The starting design was a nanobody directed at a carrier domain of the nonribosomal peptide synthetase SIDD from Beauveria bassiana. It sat against a patch of helices and loop, using CDR2, CDR3 and part of its framework. The structures and effects described here are a model's predictions, plausible but untested by experiment.

Target sequence: EPETDAEKKLAHAWQLVLASSSPVYKASSFFGLGGDSLRAMKLVSAAREQGLGLTVADIFNNPTLSAMANKSTSIS

Starting nanobody: QVQLQESGGGLVQAGGSLRLSCAASGNIFSRLDMGWYRQAPGKEREFVAAIDSRGIIVYADSVKGRFTISRDNAKNTVYLQMNSLKPEDTAVYYCASINLDYWGQGTQVTVSS

Modelled complex:
Amino acid sequence: EPETDAEKKLAHAWQLVLASSSPVYKASSFFGLGGDSLRAMKLVSAAREQGLGLTVADIFNNPTLSAMANKSTSIS
Amino acid sequence: QVQLQESGGGLVQAGGSLRLSCAASGNIFSRLDMGWYRQAPGKEREFVAAIDSRGIIVYADSVKGRFTISRDNAKNTVYLQMNSLKPEDTAVYYCASINLDYWGQGTQVTVSS
């Protein structure tokens, strides 16, 4: 389950982008839960609204919640 | 079940070009989101480019303007046209179905200076 502030914020952004109430765990894969290229681009914006900076490449390189959260940066 | 096979790798001089192909088995190819990743010796695998089933394309910043991904659903094939190659592009290139986690065996690309 999500533990860090970044993981919790990111899990919320995933659920919004994926239009799903399914649980998101630390090891869940964005693409395994139905993510695609368009949703990855939307995730960049959704994460930014949560205060997290990600690039599209970060998402494809780090598709699990925990790895993606670790690559995210805090933004203002 | 889908099998993916890359081809078109080889040795090329810096500034040169190569075109990689990835042939997919089965009849679900048009529904697959396809991508290219690469892994250089001693490094983790990294994303290069993706093209989803609707034709929406994403590139890693390091390859934008030099690489072009495309797909031909009639031939069940994804292509990666690589131009202006640099020694840092040297890697094993893998074709993948991003959303179903199918992977090819890889094709070696070596760019000499």

Numbering runs sequentially along each chain, without an antibody scheme. The binder's F47, A50, V58 and I98 gathered around the target's F60. F47 also touched target A57 and made a backbone hydrogen bond with N61, while I98 reached target F31. At a more polar spot, binder R54 formed a salt bridge with target D36, and binder D52 lay nearby against target S37. Each new design was compared with the baseline, the best design up to that point.

## Design 1: positions 33 and 58

Swapping D to W at position 33 and V to S at position 58 gave a design expected to be a weaker binder. D33 had only grazed target G35 and D36, whereas V58 had rested on target S37, M41, V56 and F60. The model could not place the variant reliably. Added bulk or lost hydrophobic contact could be responsible, but the swaps were not tested separately.

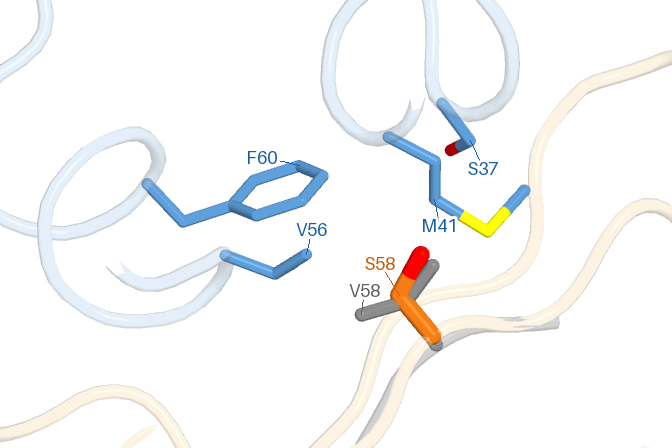
V to S at position 58, with the old side chain gray, the new one orange, and target S37, M41, V56 and F60 blue. Each close-up shows one of several predicted models, with close polar atoms joined by dashes; a bond that most other predictions lack is treated as absent in the text.

## Design 2: position 52

With D to L at position 52, the nanobody was expected to bind more weakly. D52 had sat close to the like charge of target D36. Leucine removed that charge, yet no dependable pose emerged, perhaps because a purely hydrophobic side chain suits this polar spot poorly.

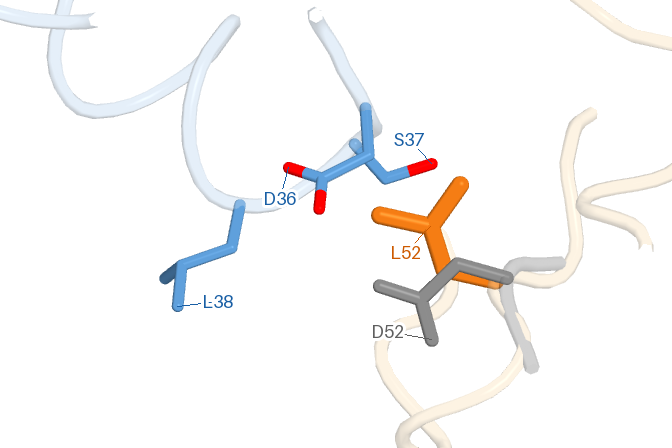
D to L at position 52, overlaid on the earlier pose, with target D36, S37 and L38.

## Design 3: position 56

Changing I to L at position 56 was predicted to weaken binding. I56 had only brushed target S37, L38 and M41, but the leucine variant had no clear placement. Such light contacts do not explain the loss.

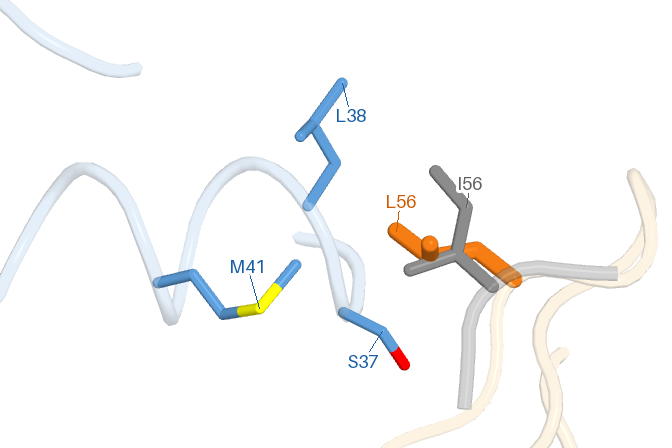
I to L at position 56, beside target S37, L38 and M41.

## Design 4: positions 52 and 98

Pairing D to Q at position 52 with I to L at position 98 was expected to make a weaker binder. Glutamine put a longer, neutral side chain where D52 had met target S37, and leucine altered the branching where I98 had met target F31 and F60. The pose became uncertain, and neither swap could be singled out.

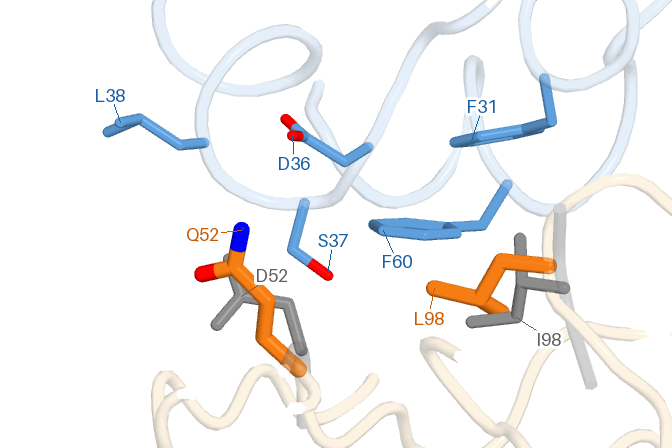
D to Q at position 52 and I to L at position 98, with target F31, D36, S37, L38 and F60.

## Design 5: position 98

I to V at position 98 left predicted binding about the same. Valine still lay against target F31 and F60, and binder L100 picked up a contact with target P63. The smaller branched side chain apparently sufficed, but the starting design remained the baseline.

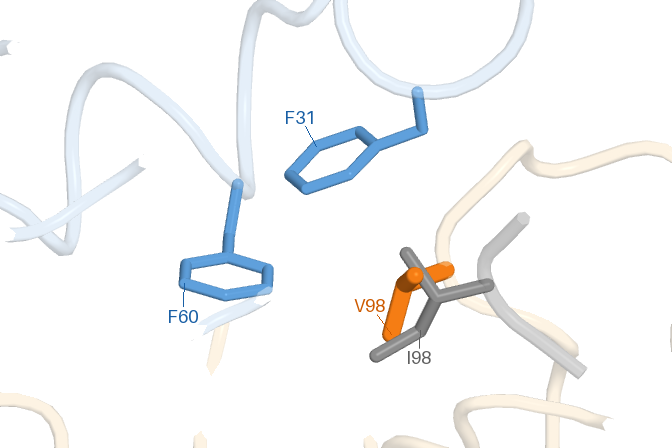
I to V at position 98, next to target F31 and F60.

## Design 6: position 52

The swap of D to N at position 52 was expected to give a stronger binder. Asparagine only lightly touched target D36, S37 and L38, but the like-charge pairing with D36 was gone, and binder I56 gained a backbone hydrogen bond to S37. Removing the charge while keeping aspartate's size and polarity probably mattered, since leucine had not helped. This became the baseline.

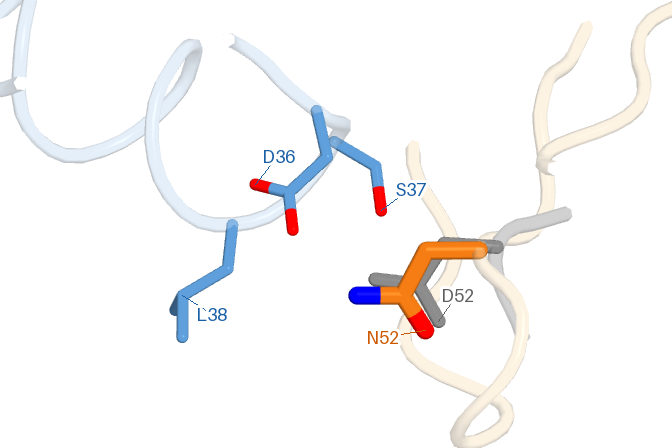
D to N at position 52, with target D36, S37 and L38.

## Design 7: position 58

Replacing V with L at position 58 produced what was expected to be a much weaker binder. Valine had nestled among target S37, M41, V56 and F60, and with leucine the model found no convincing arrangement. The space may be too tight for a longer side chain.

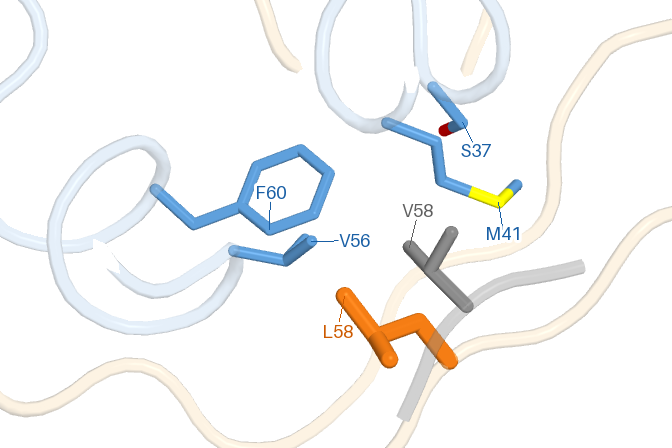
V to L at position 58, among target S37, M41, V56 and F60.

## Design 8: position 56

On the baseline carrying N52, I to L at position 56 was predicted to weaken binding sharply. I56 now leaned on target L38 and made its backbone hydrogen bond to S37, while the leucine version again could not be positioned reliably. Equally hydrophobic side chains were evidently not interchangeable here.

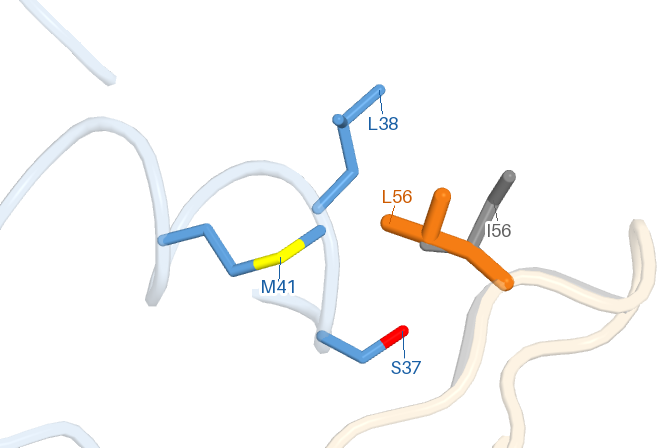
I to L at position 56, superimposed on the earlier pose, with target S37, L38 and M41.

## Design 9: positions 56 and 99

Together, I to F at position 56 and N to Q at position 99 were expected to make a much stronger binder. F56 kept the backbone hydrogen bond and spread across target S37, L38 and M41. Where N99 had barely reached target F31, the longer Q99 rested on it and hydrogen-bonded to the backbone of target G35.

Binder N52 also settled against target D36 and gained a backbone hydrogen bond with S37, while F47 reached target V56. The credit could not be divided between the swaps, and both entered the baseline.

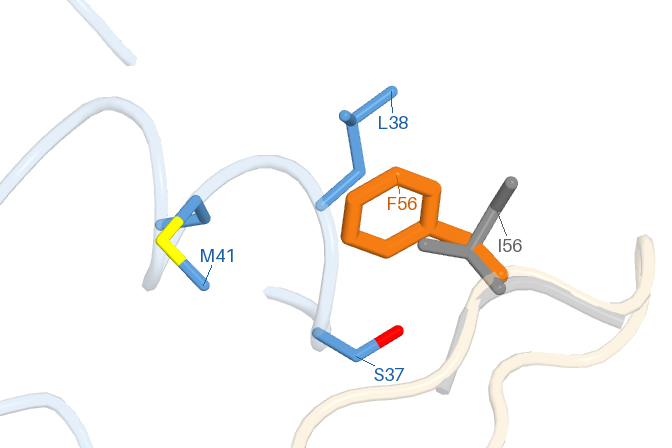
I to F at position 56, against target S37, L38 and M41.

## Design 10: position 56

A much weaker binder was expected from F to L at position 56. The ring's contacts with target S37, L38 and M41 gave way to an unresolved pose. Leucine had now fared poorly here in every background tried, for reasons the contacts did not reveal.

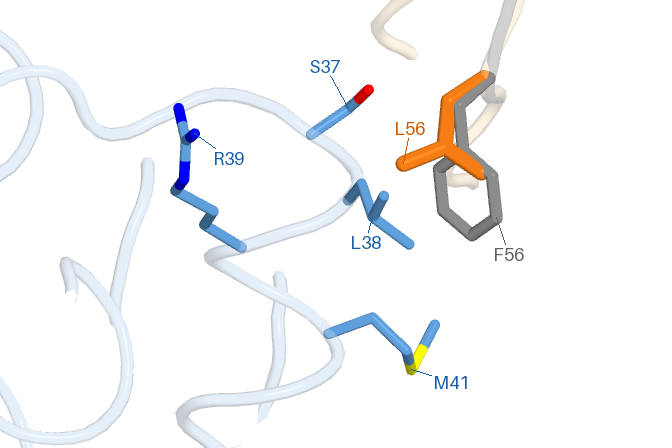
F to L at position 56, laid onto the earlier pose, with target S37, L38, R39 and M41.

## Design 11: position 99

Q to H at position 99 made little difference to predicted binding. Histidine kept the contact with target F31 and hydrogen-bonded to that residue's backbone instead of G35's. One polar contact seemed to stand in for the other, and the baseline kept Q99.

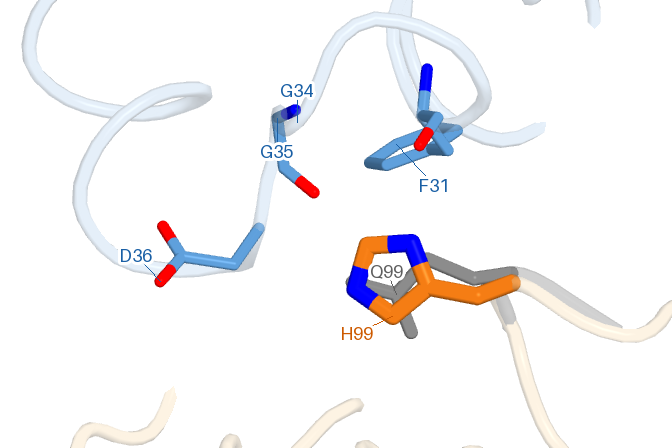
Q to H at position 99, near target F31, G34, G35 and D36.

## Design 12: position 58

With V to I at position 58, the design was expected to be a far weaker binder. Isoleucine touched the same target residues as valine, but binder N52 lost its backbone hydrogen bond to target S37, Q99 lost its bond to G35, and F47 left target V56. The extra carbon may have wedged the surfaces apart, consistent with leucine's result here.

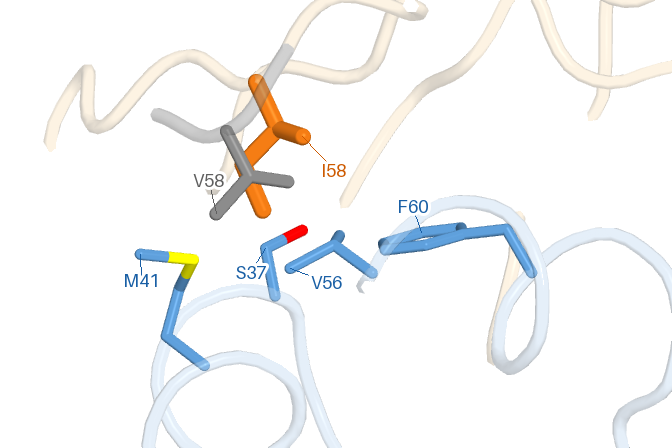
V to I at position 58, with target S37, M41, V56 and F60.

## Design 13: position 57

After I to H at position 57, binding was expected to be essentially unchanged. Both side chains merely skimmed target S37, suggesting that this position contributed little directly. The baseline retained I57.

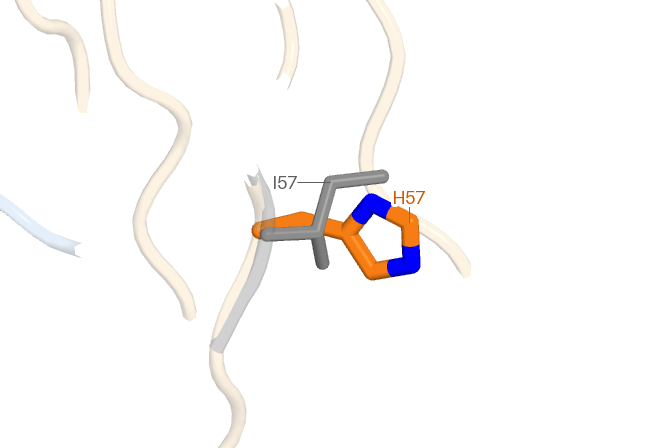
I to H at position 57, with no target residue close enough to draw.

## Design 14: position 52

Reverting N to D at position 52 was expected to yield a much weaker binder. N52 had hydrogen-bonded to target D36, whereas aspartate put a negative charge beside it. Both N52's and F56's backbone hydrogen bonds to target S37 disappeared. Binder R54 regained its salt bridge with D36 but also approached the positive target R39. Charge repulsion probably outweighed the recovered bridge.

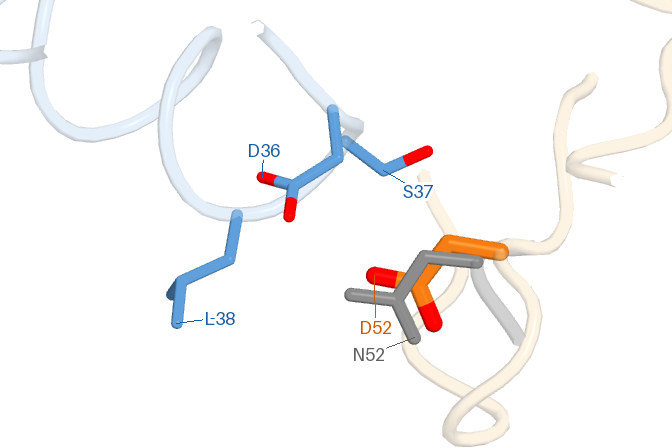
N to D at position 52, beside target D36, S37 and L38.

## Design 15: position 33

D to M at position 33 gave a design expected to be a stronger binder. In the baseline, D33 was another negative charge near target D36. Methionine, neutral and flexible, instead lay against target F31, D36, S37 and F60. Binder Y37 gained a hydrogen bond to the backbone of F60, although F47 lost touch with target V56. Relieved repulsion and fuller packing likely both helped, and M33 joined the baseline.

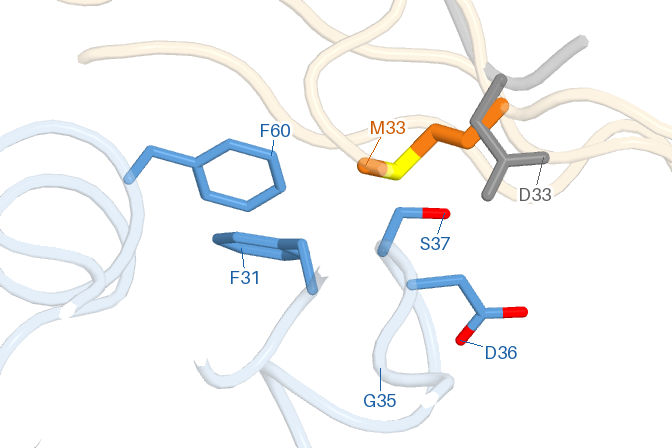
D to M at position 33, with target F31, G35, D36, S37 and F60.

## Design 16: position 56

Predicted binding held roughly steady with F to T at position 56. Threonine gave up target M41 but preserved the backbone hydrogen bond to S37 and the contacts with S37 and L38. An aromatic ring therefore seemed dispensable in this background, though F56 stayed in the baseline.

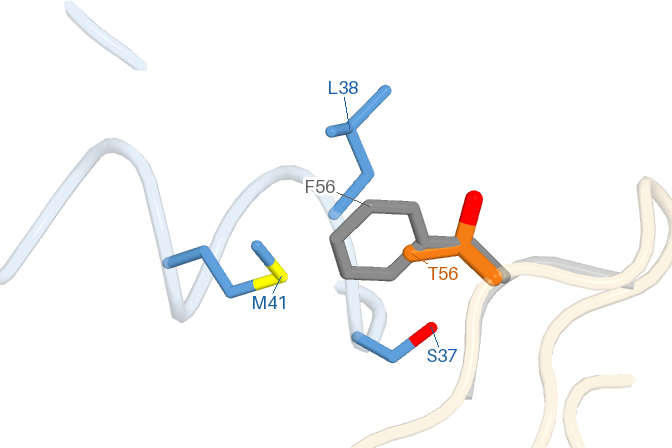
F to T at position 56, with target S37, L38 and M41.

## Design 17: positions 51 and 56

Combining I to Y at position 51 with F to E at position 56 was expected to make a far weaker binder. I51 had grazed target S37, while Y51 made no lasting contact. E56 brought a negative charge near target D36 and lost M41. Binder N52 traded its D36 contacts and backbone bond with S37 for a different hydrogen bond to S37. Repulsion was plausible, but either swap could have caused the drop.

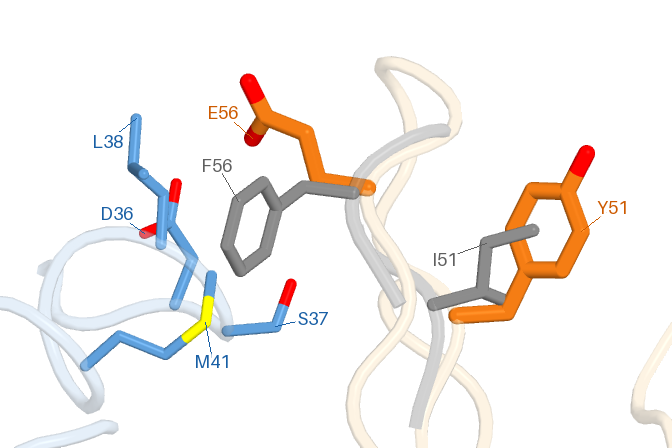
I to Y at position 51 and F to E at position 56, with target D36, S37, L38 and M41.

## Design 18: position 56

F to P at position 56 was predicted to weaken binding greatly. Proline retained phenylalanine's contacts with target S37, L38 and M41, but binder N52 shifted as in design 17, letting go of target D36. Proline's constrained backbone may have reshaped CDR2.

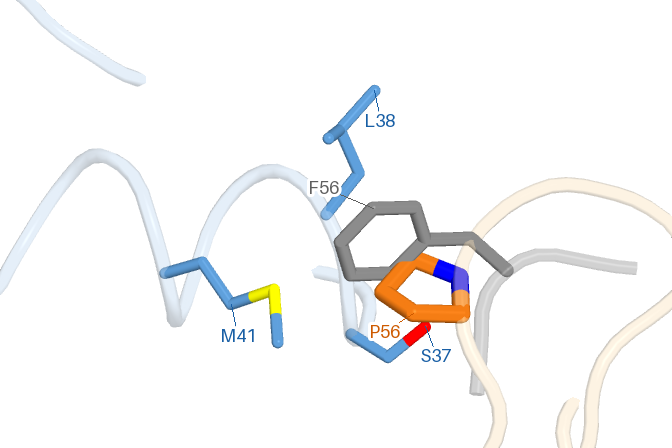
F to P at position 56, against target S37, L38 and M41.

## Design 19: position 51

Swapping I to N at position 51 was expected to give a much weaker binder. The faint contact with target S37 vanished, and binder N52 again lost target D36 and its backbone bond to S37. New contacts, including binder F56 with target V56, did not compensate. I51 probably supports the loop from within, which would also fit design 17.

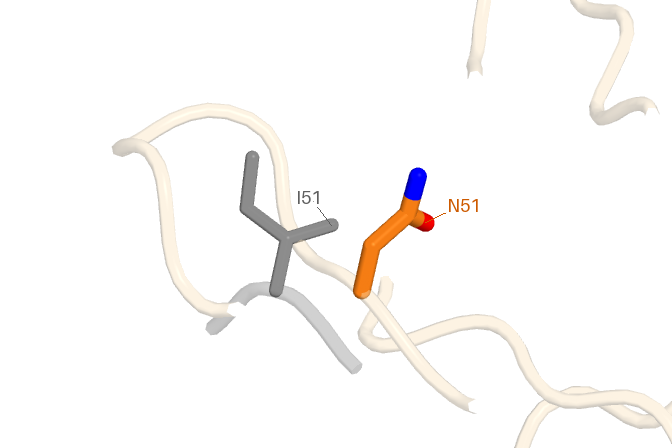
I to N at position 51, with no target residue near enough to show.

## The best design and the target's preferences

Design 15 was the best overall, carrying M33, N52, F56 and Q99. It was expected to be a much stronger binder than the starting nanobody, and its interface was modelled with confidence.

Final nanobody: QVQLQESGGGLVQAGGSLRLSCAASGNIFSRLMMGWYRQAPGKEREFVAAINSRGFIVYADSVKGRFTISRDNAKNTVYLQMNSLKPEDTAVYYCASIQLDYWGQGTQVTVSS

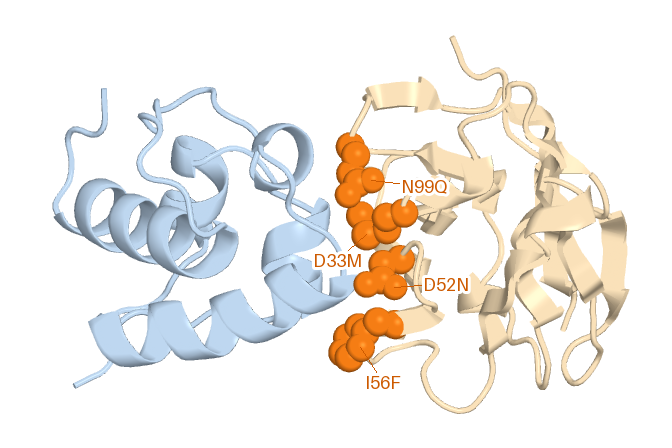
The whole final complex, with the target pale blue, the binder pale orange and the changed side chains as orange spheres.

The predictions favored hydrophobic cover for target F31 and F60, supplied by binder M33, Y37, F47, A50, V58 and I98. Position 58 did best with compact valine, while position 98 accepted isoleucine or valine. Along the target's G35, D36 and S37, they favored neutral hydrogen-bonding partners: asparagine at binder position 52, and glutamine or histidine at 99. Position 56 did comparably well with phenylalanine or threonine, each covering target L38 and keeping a backbone bond to S37.

The predictions argued against negative charge near target D36, anything larger than valine at binder position 58, leucine at 52, leucine or proline at 56, and replacing I51, which seemed to hold CDR2 in shape while hardly touching the target.